Nanobody design against a Solirubrobacter KTSC domain-containing protein

A binder for this site on the KTSC domain-containing protein from Solirubrobacter faces a mixed surface. The site is largely helical, with nonpolar side chains among acidic and basic ones, so covering it means burying hydrocarbon without stranding polar groups. All structures and binding outcomes here are computed predictions, not measurements.

Target sequence: MKRVEWQPCSSAAIDRYRYRAGALEIVFADSDEYYTFPCSEMLYEEFLVAPSKGRFVNGVLKPHAETLGWTPTPKPL

Starting nanobody, 118 residues: EVQLQASGGGLVQPGGSLRLSCAASGIILSSYMVSWYRQAPGKQREVVATILLRGHTLYQDSVEGRFTISRDMAKNTVYLQMNSLKPEDTAVYFCNANDLSPSGTQYWGQGTQVTVSS

Folding the sequences together gives this model.
């Protein structure tokens, strides 16, 4: 079974991301930490095709986490 | 000129139903992320339901199973079907369209009042 690896991102706001087990992990630009967002497979497909992944995080993922009572907490890489 | 027109609010008893409509002119709503927000007096505006570009829907936990967001492409309209309404659903409801582009273009409709009371 392949390990889930970080995917590079060309976004000015996001350095890399990784999807596993209903969660999307994001390393923001200029950060040595990652944040975890609740994210179904279908929502991940929306993220992958978003015109701006940075806008998607701020406009979709953060509000979605908030509506679930989830507070994303940074973790060290 | 872009306009979003939200309608369908009203006064209902607990357990009742309403359907809100957000009709658009000047844009094609199916090319936008469309969300319903609500704001009760003295509280922060909060998102309750969203339909994304590919049609995936997201709901606030407190409304999931009771509210359904949908769109009708022929009418360029997004709906919020609200069932099993509770007094805590009382708020002004707004629709928002966001193109999720780098420029961050979005549009807001005017609010429609929903009141759930005996």
């Amino acid at each position: 079974m392949k390990r889930v690896e970080w995917q590079p991102c060309s976004s000015a706001a996001i350095d890399r991301y990784r999807y596993r087990a209903g969660a999307l992990e994001i390393v923001f630009a200029d950060s040595d930490e990652y944040y975890t967002f609740p994210c179904s497979e279908m929502l991940y497909e929306e993220f992958l095709v978003a015109p701006s992944k940075g806008r998607f995080v701020n406009g979709v993922l953060k509000p979605h986490a908030e509506t679930l009572g989830w507070t994303p907490t940074p973790k060290p890489l | 000129e872009v306009q979003l027109q939200a309608s369908g609010g009203g006064l209902v008893q607990p357990g009742g139903s309403l359907r809100l409509s957000c009709a658009a002119s000047g844009i094609i709503l199916s090319s936008y992320m469309v969300s319903w927000y609500r704001q009760a007096p003295g509280k922060q505006r909060e998102v309750v339901a969203t339909i994304l570009l590919r049609g995936h829907t997201l709901y606030q936990d407190s409304v999931e199973g009771r509210f359904t967001i949908s769109r009708d492409m022929a009418k360029n309209t997004v709906y919020l079907q609200m069932n099993s309404l509770k007094p805590e659903d009382t708020a002004v409801y707004f629709c928002n369209a966001n193109d999720l582009s780098p420029s961050g273009t979005q549009y807001w409709g005017q609010g429609t009042q929903v009141t759930v009371s005996s």

Numbering is sequential along each chain and follows no antibody scheme. At the start, the binder's CDR2 lies along the target's Met42, Leu43, Glu46 and Val49 and reaches Val60 and His64, while its CDR3 meets the target's Ser52, Arg55 and Phe56. Every replacement is in the binder. Each variant is compared with the parent sequence, the best design up to that point.

The S101G variant is predicted to be affinity-neutral. The binder's Ser101, in CDR3, only grazes the target's Pro51, Ser52 and Arg55. Glycine makes a backbone hydrogen bond to Arg55, but the binder's Pro102 loses contact with Ser52, and the two effects may cancel. The parent sequence is unchanged.

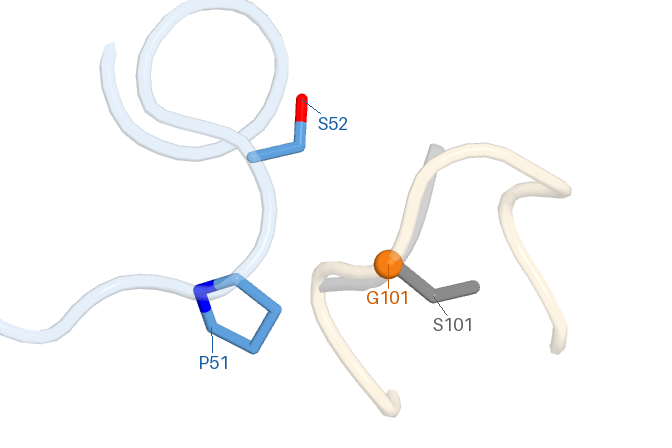
S101G beside target Pro51 and Ser52, with the old side chain gray, the new one orange and target residues blue. Dashes in these pictures mark polar contacts in a single prediction; the description keeps to bonds found in a majority of the models.

The predicted effect of L58H on affinity is detrimental. The binder's Leu58, in CDR2, rests against the target's Leu43 and His64, whereas the histidine variant cannot be placed reliably on the target. A polar ring is probably a poor substitute for hydrocarbon on this patch.

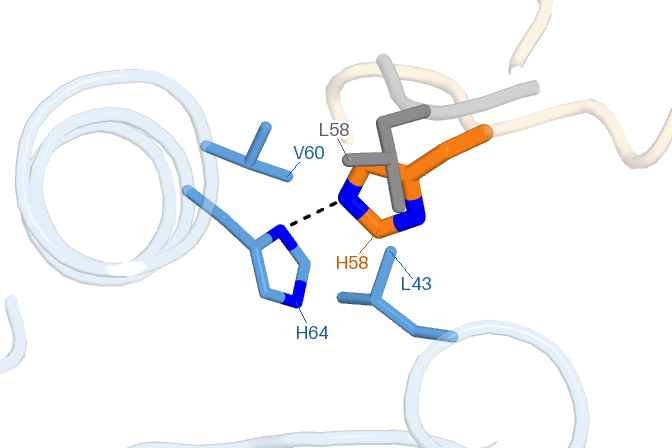
L58H with target Leu43, Val60 and His64.

Following L58T/S101G, the binder is expected to bind less tightly, and no dependable binding mode emerges. Since S101G alone is neutral, suspicion falls on the threonine, which is shorter and more polar than leucine and may fall short of the target's Leu43 and His64.

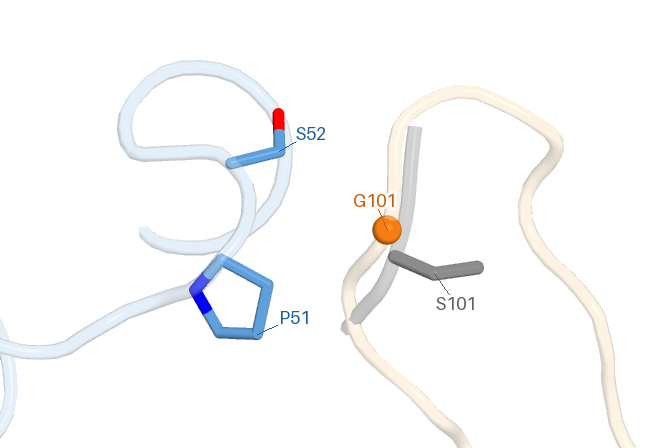
The S101G replacement of this variant, with target Pro51 and Ser52.

L53I/L100E/P102E is modelled as an affinity-reducing change, with no clear placement on the target. In the parent sequence, Leu53 touches the target's Pro51, Leu100 covers the target's Phe56 and Val60, and Pro102 meets the target's Ser52 and Arg55. Bringing a carboxylate onto the nonpolar surface under Leu100 could be costly, but the three replacements cannot be separated.

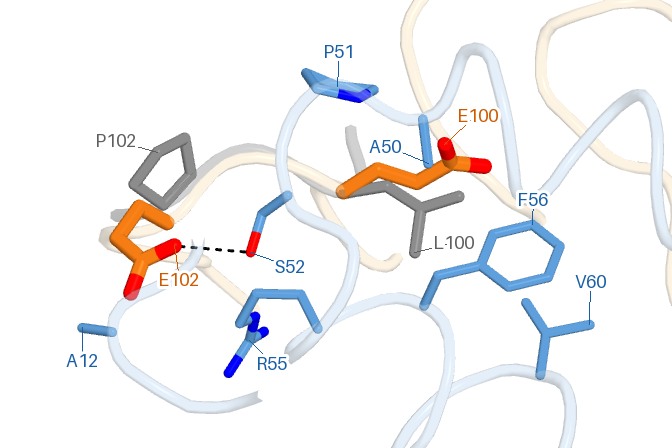
L100E and P102E with target Ala12, Ala50, Pro51, Ser52, Arg55, Phe56 and Val60.

For L52R/L58T/P102Y, the computed effect on affinity is unfavorable, and the complex is again poorly defined. The binder's Leu52, which lies against the target's Glu46 and Val60, becomes long and charged. Position 58 shrinks, and a large ring replaces the CDR3 proline beside the target's Ser52. Any of these could be responsible.

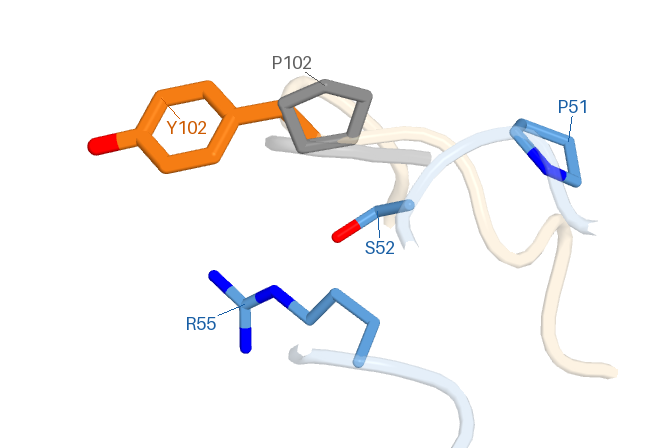
P102Y near target Pro51, Ser52 and Arg55, with the variant laid onto the earlier design's pose.

With N98D/S101G, the binder is predicted to bind more tightly. Its Asn98, in CDR3, has no lasting contact, whereas aspartate forms a salt bridge with the target's Arg55, and Gly101 hydrogen-bonds through its backbone to the same residue. The binder's Arg54 also gains contact with the target's Glu45, while Leu58, Leu100 and Pro102 lose the target's Leu43, Val60 and Ser52, respectively. Because S101G alone is neutral, the new charge pair is the likely source of the gain. This variant becomes the parent sequence.

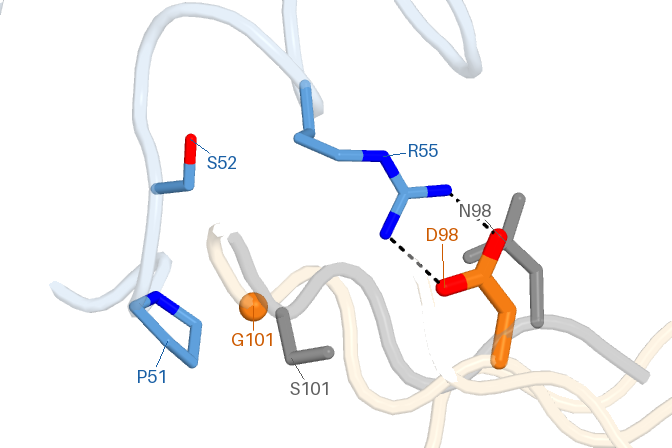
N98D and S101G with target Pro51, Ser52 and Arg55.

The H56F variant is predicted to enhance affinity. Histidine and phenylalanine at this CDR2 position both lie against the target's Met42, Leu43 and Glu46, and both make a backbone hydrogen bond to Glu46. The less polar ring presumably suits the methionine and leucine better. Nearby, the binder's Leu52 gains contact with the target's Phe56, and its Leu53 leaves the target's Pro51. H56F is carried forward.

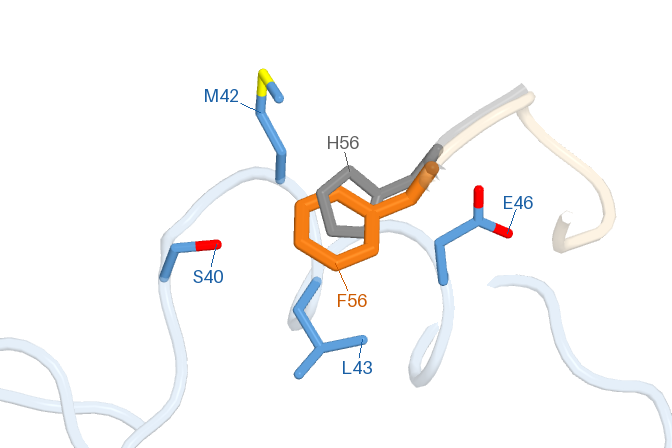
H56F with target Ser40, Met42, Leu43 and Glu46.

No effect on affinity is expected from S31N. Neither serine nor asparagine at this CDR1 position keeps in contact with the target, so the exchange probably just alters a polar surface outside the interface. The parent sequence keeps serine.

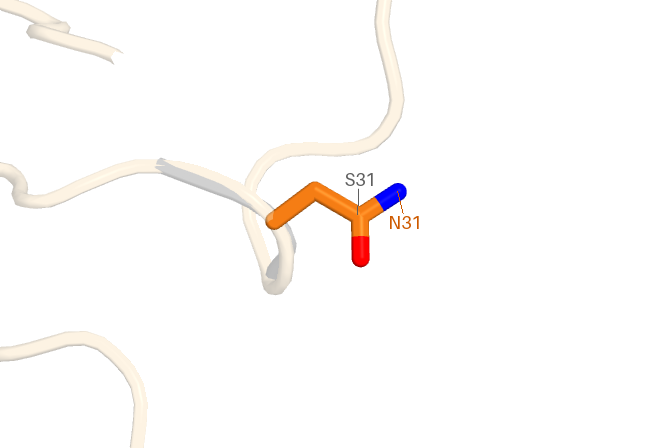
S31N, with no target residue close enough to be drawn.

Following R54N, the binder is predicted to bind far less tightly. Its Arg54, in CDR2, lies along the target's Glu46 and Val49 and makes a backbone hydrogen bond to Glu46. With asparagine, no reliable complex emerges. The short amide probably lacks the reach to cover Val49, and it also gives up a positive charge next to an acidic stretch.

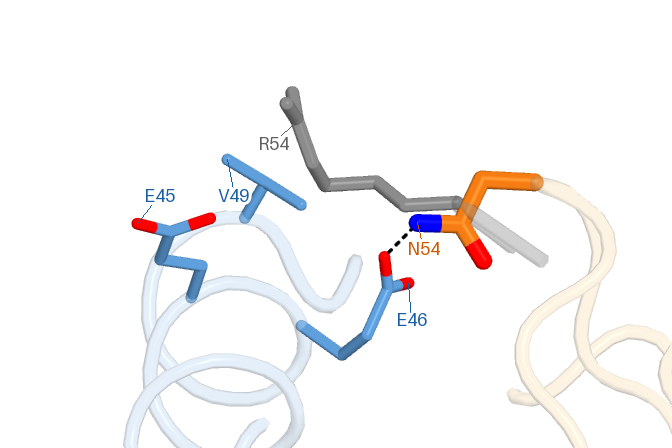
R54N with target Glu45, Glu46 and Val49.

T105I is modelled as an affinity-neutral change. The binder's Thr105, in CDR3, merely brushes the target's Arg55, and isoleucine makes no persistent contact. There appears to be little to gain or lose here, and the parent sequence stays as it is.

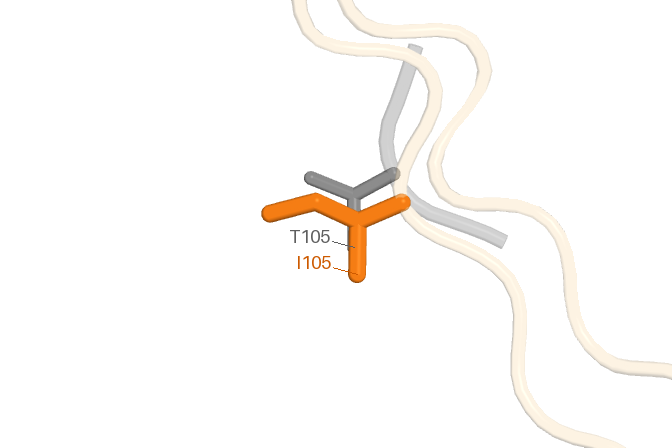
T105I, with no target residue near enough to show.

The predicted effect of Y59D on affinity is strongly detrimental. The binder's Tyr59, at the end of CDR2, makes a backbone hydrogen bond to the target's Thr67, while the aspartate variant finds no convincing position on the target. Aspartate has the same backbone groups, so that contact does not explain the loss. The negative charge or a disturbance of the binder's own structure might.

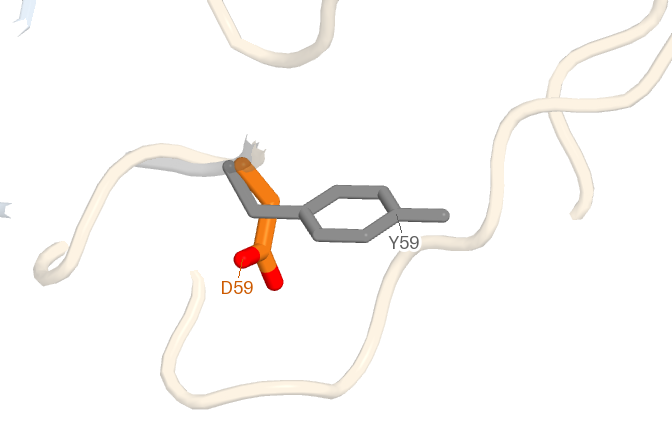
Y59D with the variant laid onto the earlier design's pose and no target residue close enough to be drawn.

With L58M/Y59K/T105I, the binder is expected to bind more tightly. Leu58, by now against the target's His64 and Leu68, gives way to a methionine that touches Val60 and His64, and the binder's Phe56 also reaches His64. Neither Lys59 nor Ile105 holds a target contact, so the bond to Thr67 appears dispensable, and Y59D more likely reflects something particular to aspartate. Flexible, nonpolar methionine may fit this patch well, but although T105I alone is neutral, the credit cannot be divided between L58M and Y59K. All three enter the parent sequence.

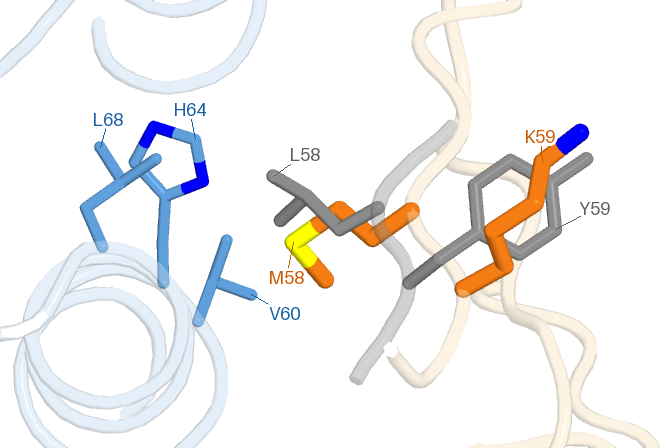
L58M and Y59K with target Val60, His64 and Leu68.

The D98S variant is predicted to reduce affinity sharply. Serine cannot make the salt bridge that the binder's Asp98 forms with the target's Arg55, and the complex becomes uncertain. Since aspartate fares better here than either serine or the original asparagine, the negative charge seems to be what matters.

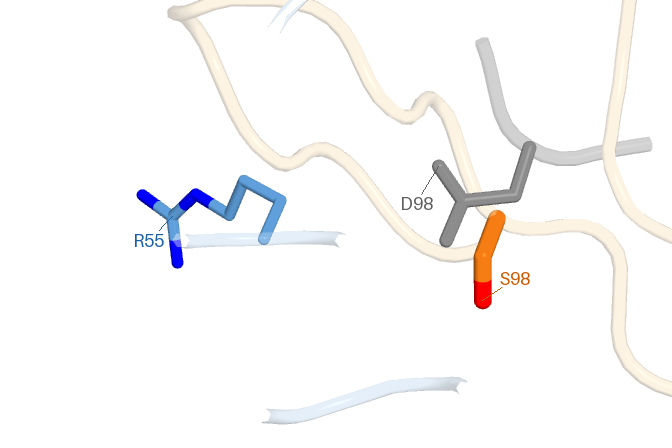
D98S with target Arg55.

For R54L/G55P, the computed effect on affinity is detrimental. The binder's Leu54 keeps the backbone hydrogen bond to the target's Glu46 and lies against Glu45, Glu46 and Val49, suggesting that hydrocarbon can do part of arginine's job. Pro55, however, only skims the target's Met42 and Glu46, and the backbone bond from Gly55 to Glu46 is gone, as expected for a residue without an amide hydrogen. The lost bond, the lost charge or both may account for the decline.

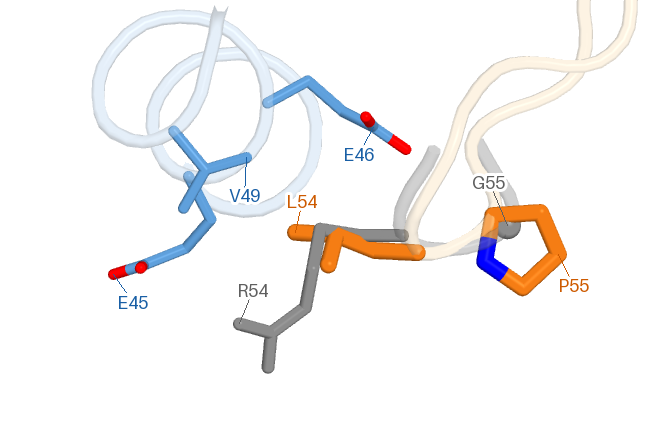
R54L and G55P with target Glu45, Glu46 and Val49.

Following F56H, the binder is predicted to bind less tightly. Restoring histidine preserves the backbone hydrogen bond to the target's Glu46 and the contacts with Leu43 and Glu46, but gives up Met42 and His64. The exchange favors phenylalanine in both directions, supporting the inference that this patch prefers a nonpolar ring.

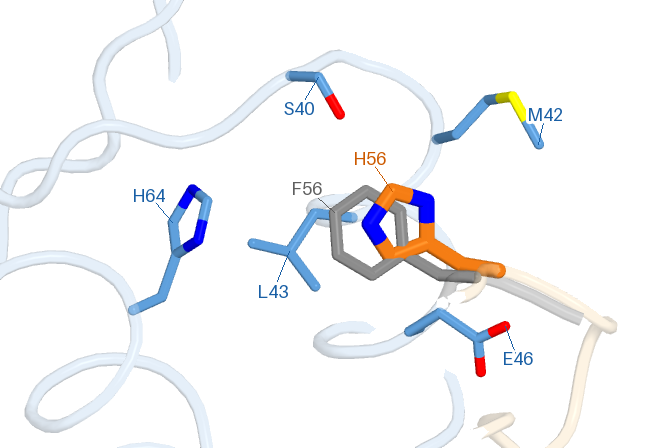
F56H with target Ser40, Met42, Leu43, Glu46 and His64.

G101M is modelled as an affinity-reducing change. Methionine keeps the backbone hydrogen bond to the target's Arg55 and adds contact with Pro51, while the binder's Pro102 returns to the target's Ser52. However, the binder's Asp99 loses a salt bridge that it makes with Arg55 in the parent sequence. The larger side chain may shift CDR3, trading a valuable charge pair for less useful packing.

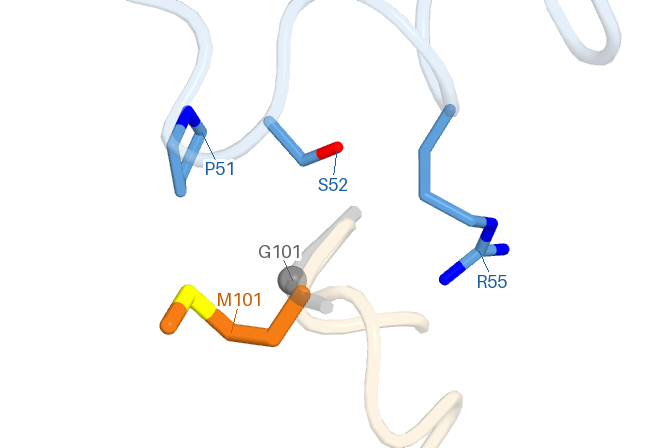
G101M with target Pro51, Ser52 and Arg55.

The predicted effect of L52W on affinity is severely detrimental. The binder's Leu52 nestles among the target's Glu46, Phe56 and Val60, and with tryptophan no trustworthy arrangement is found. The indole is probably too large for the space, which would also be consistent with the decline of the variant containing L52R.

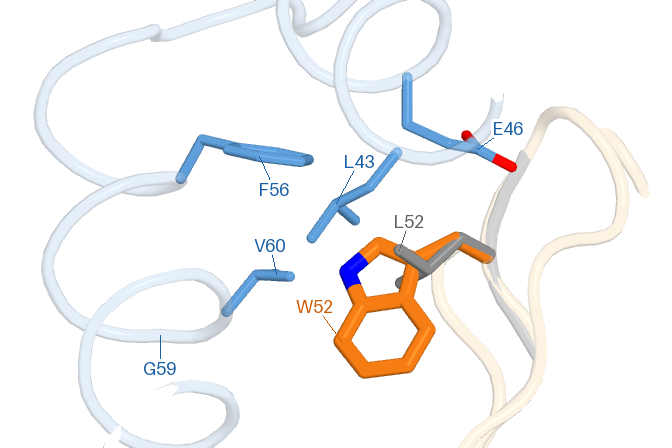
L52W with target Leu43, Glu46, Phe56, Gly59 and Val60, the variant laid onto the earlier design's pose.

With L100V/G101P/G104N, the binder is expected to bind far less tightly, and its position on the target is unresolved. In the parent sequence, Leu100 pairs backbone to backbone with the target's Ser52, Gly101 makes a backbone hydrogen bond to the target's Arg55, and Gly104 grazes that arginine. A branched valine, a rigid proline and the loss of both glycines could reshape CDR3, though no single replacement can be blamed.

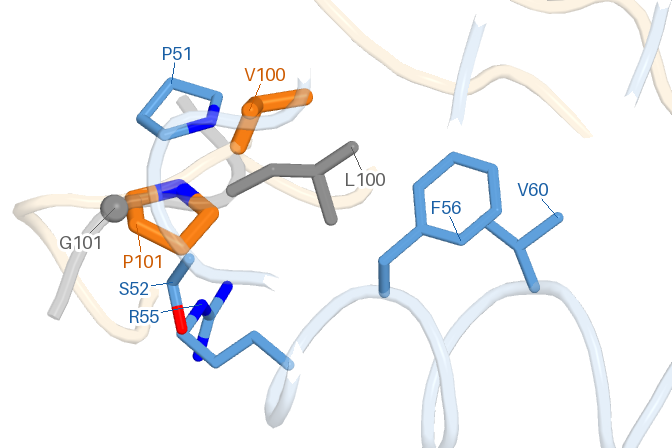
L100V and G101P with target Pro51, Ser52, Arg55, Phe56 and Val60.

The best design overall is the last parent sequence, which carries H56F/L58M/Y59K/N98D/S101G/T105I. It is predicted to bind far better than the starting nanobody, with moderate confidence in the modelled interface.

Final sequence: EVQLQASGGGLVQPGGSLRLSCAASGIILSSYMVSWYRQAPGKQREVVATILLRGFTMKQDSVEGRFTISRDMAKNTVYLQMNSLKPEDTAVYFCNADDLGPSGIQYWGQGTQVTVSS

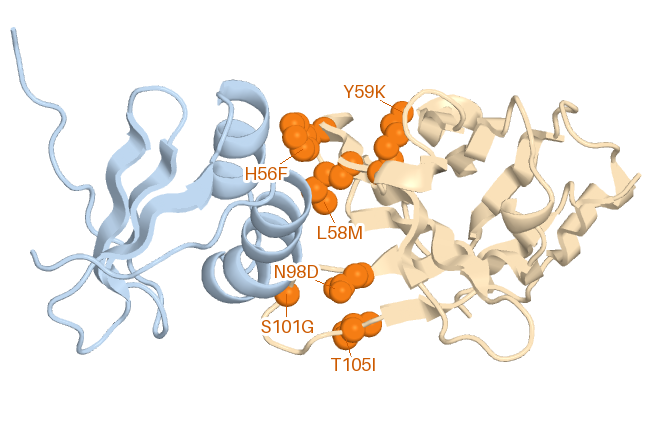
The whole final complex, with the target pale blue, the binder pale orange and side chains that differ from the start as orange spheres.

The predictions favor a binder that engages the target's Glu46 with CDR2 and its Arg55 with CDR3. In CDR2, binder residues 53 to 56 make backbone hydrogen bonds to Glu46, with nonpolar contacts around them. The preferred side chains are leucine at 52 against the target's Phe56 and Val60, arginine at 54 along Glu46 and Val49, phenylalanine at 56 over Met42, Leu43 and His64, and leucine or methionine at 58 near His64. In CDR3, they favor aspartate at 98 to pair with Arg55, supported by Asp99, and a small residue at 101 in a loop whose backbone can bond to the target's Ser52 and Arg55. Binder positions 31 and 105 appear to matter little.

The predictions disfavor tryptophan at binder position 52, asparagine at 54, histidine at 56, polar residues at 58, aspartate at 59, methionine at 101 and removal of the charge at 98. Proline at 55 or 101 and glutamate at 100 or 102 also warrant caution, although these appear only alongside other replacements.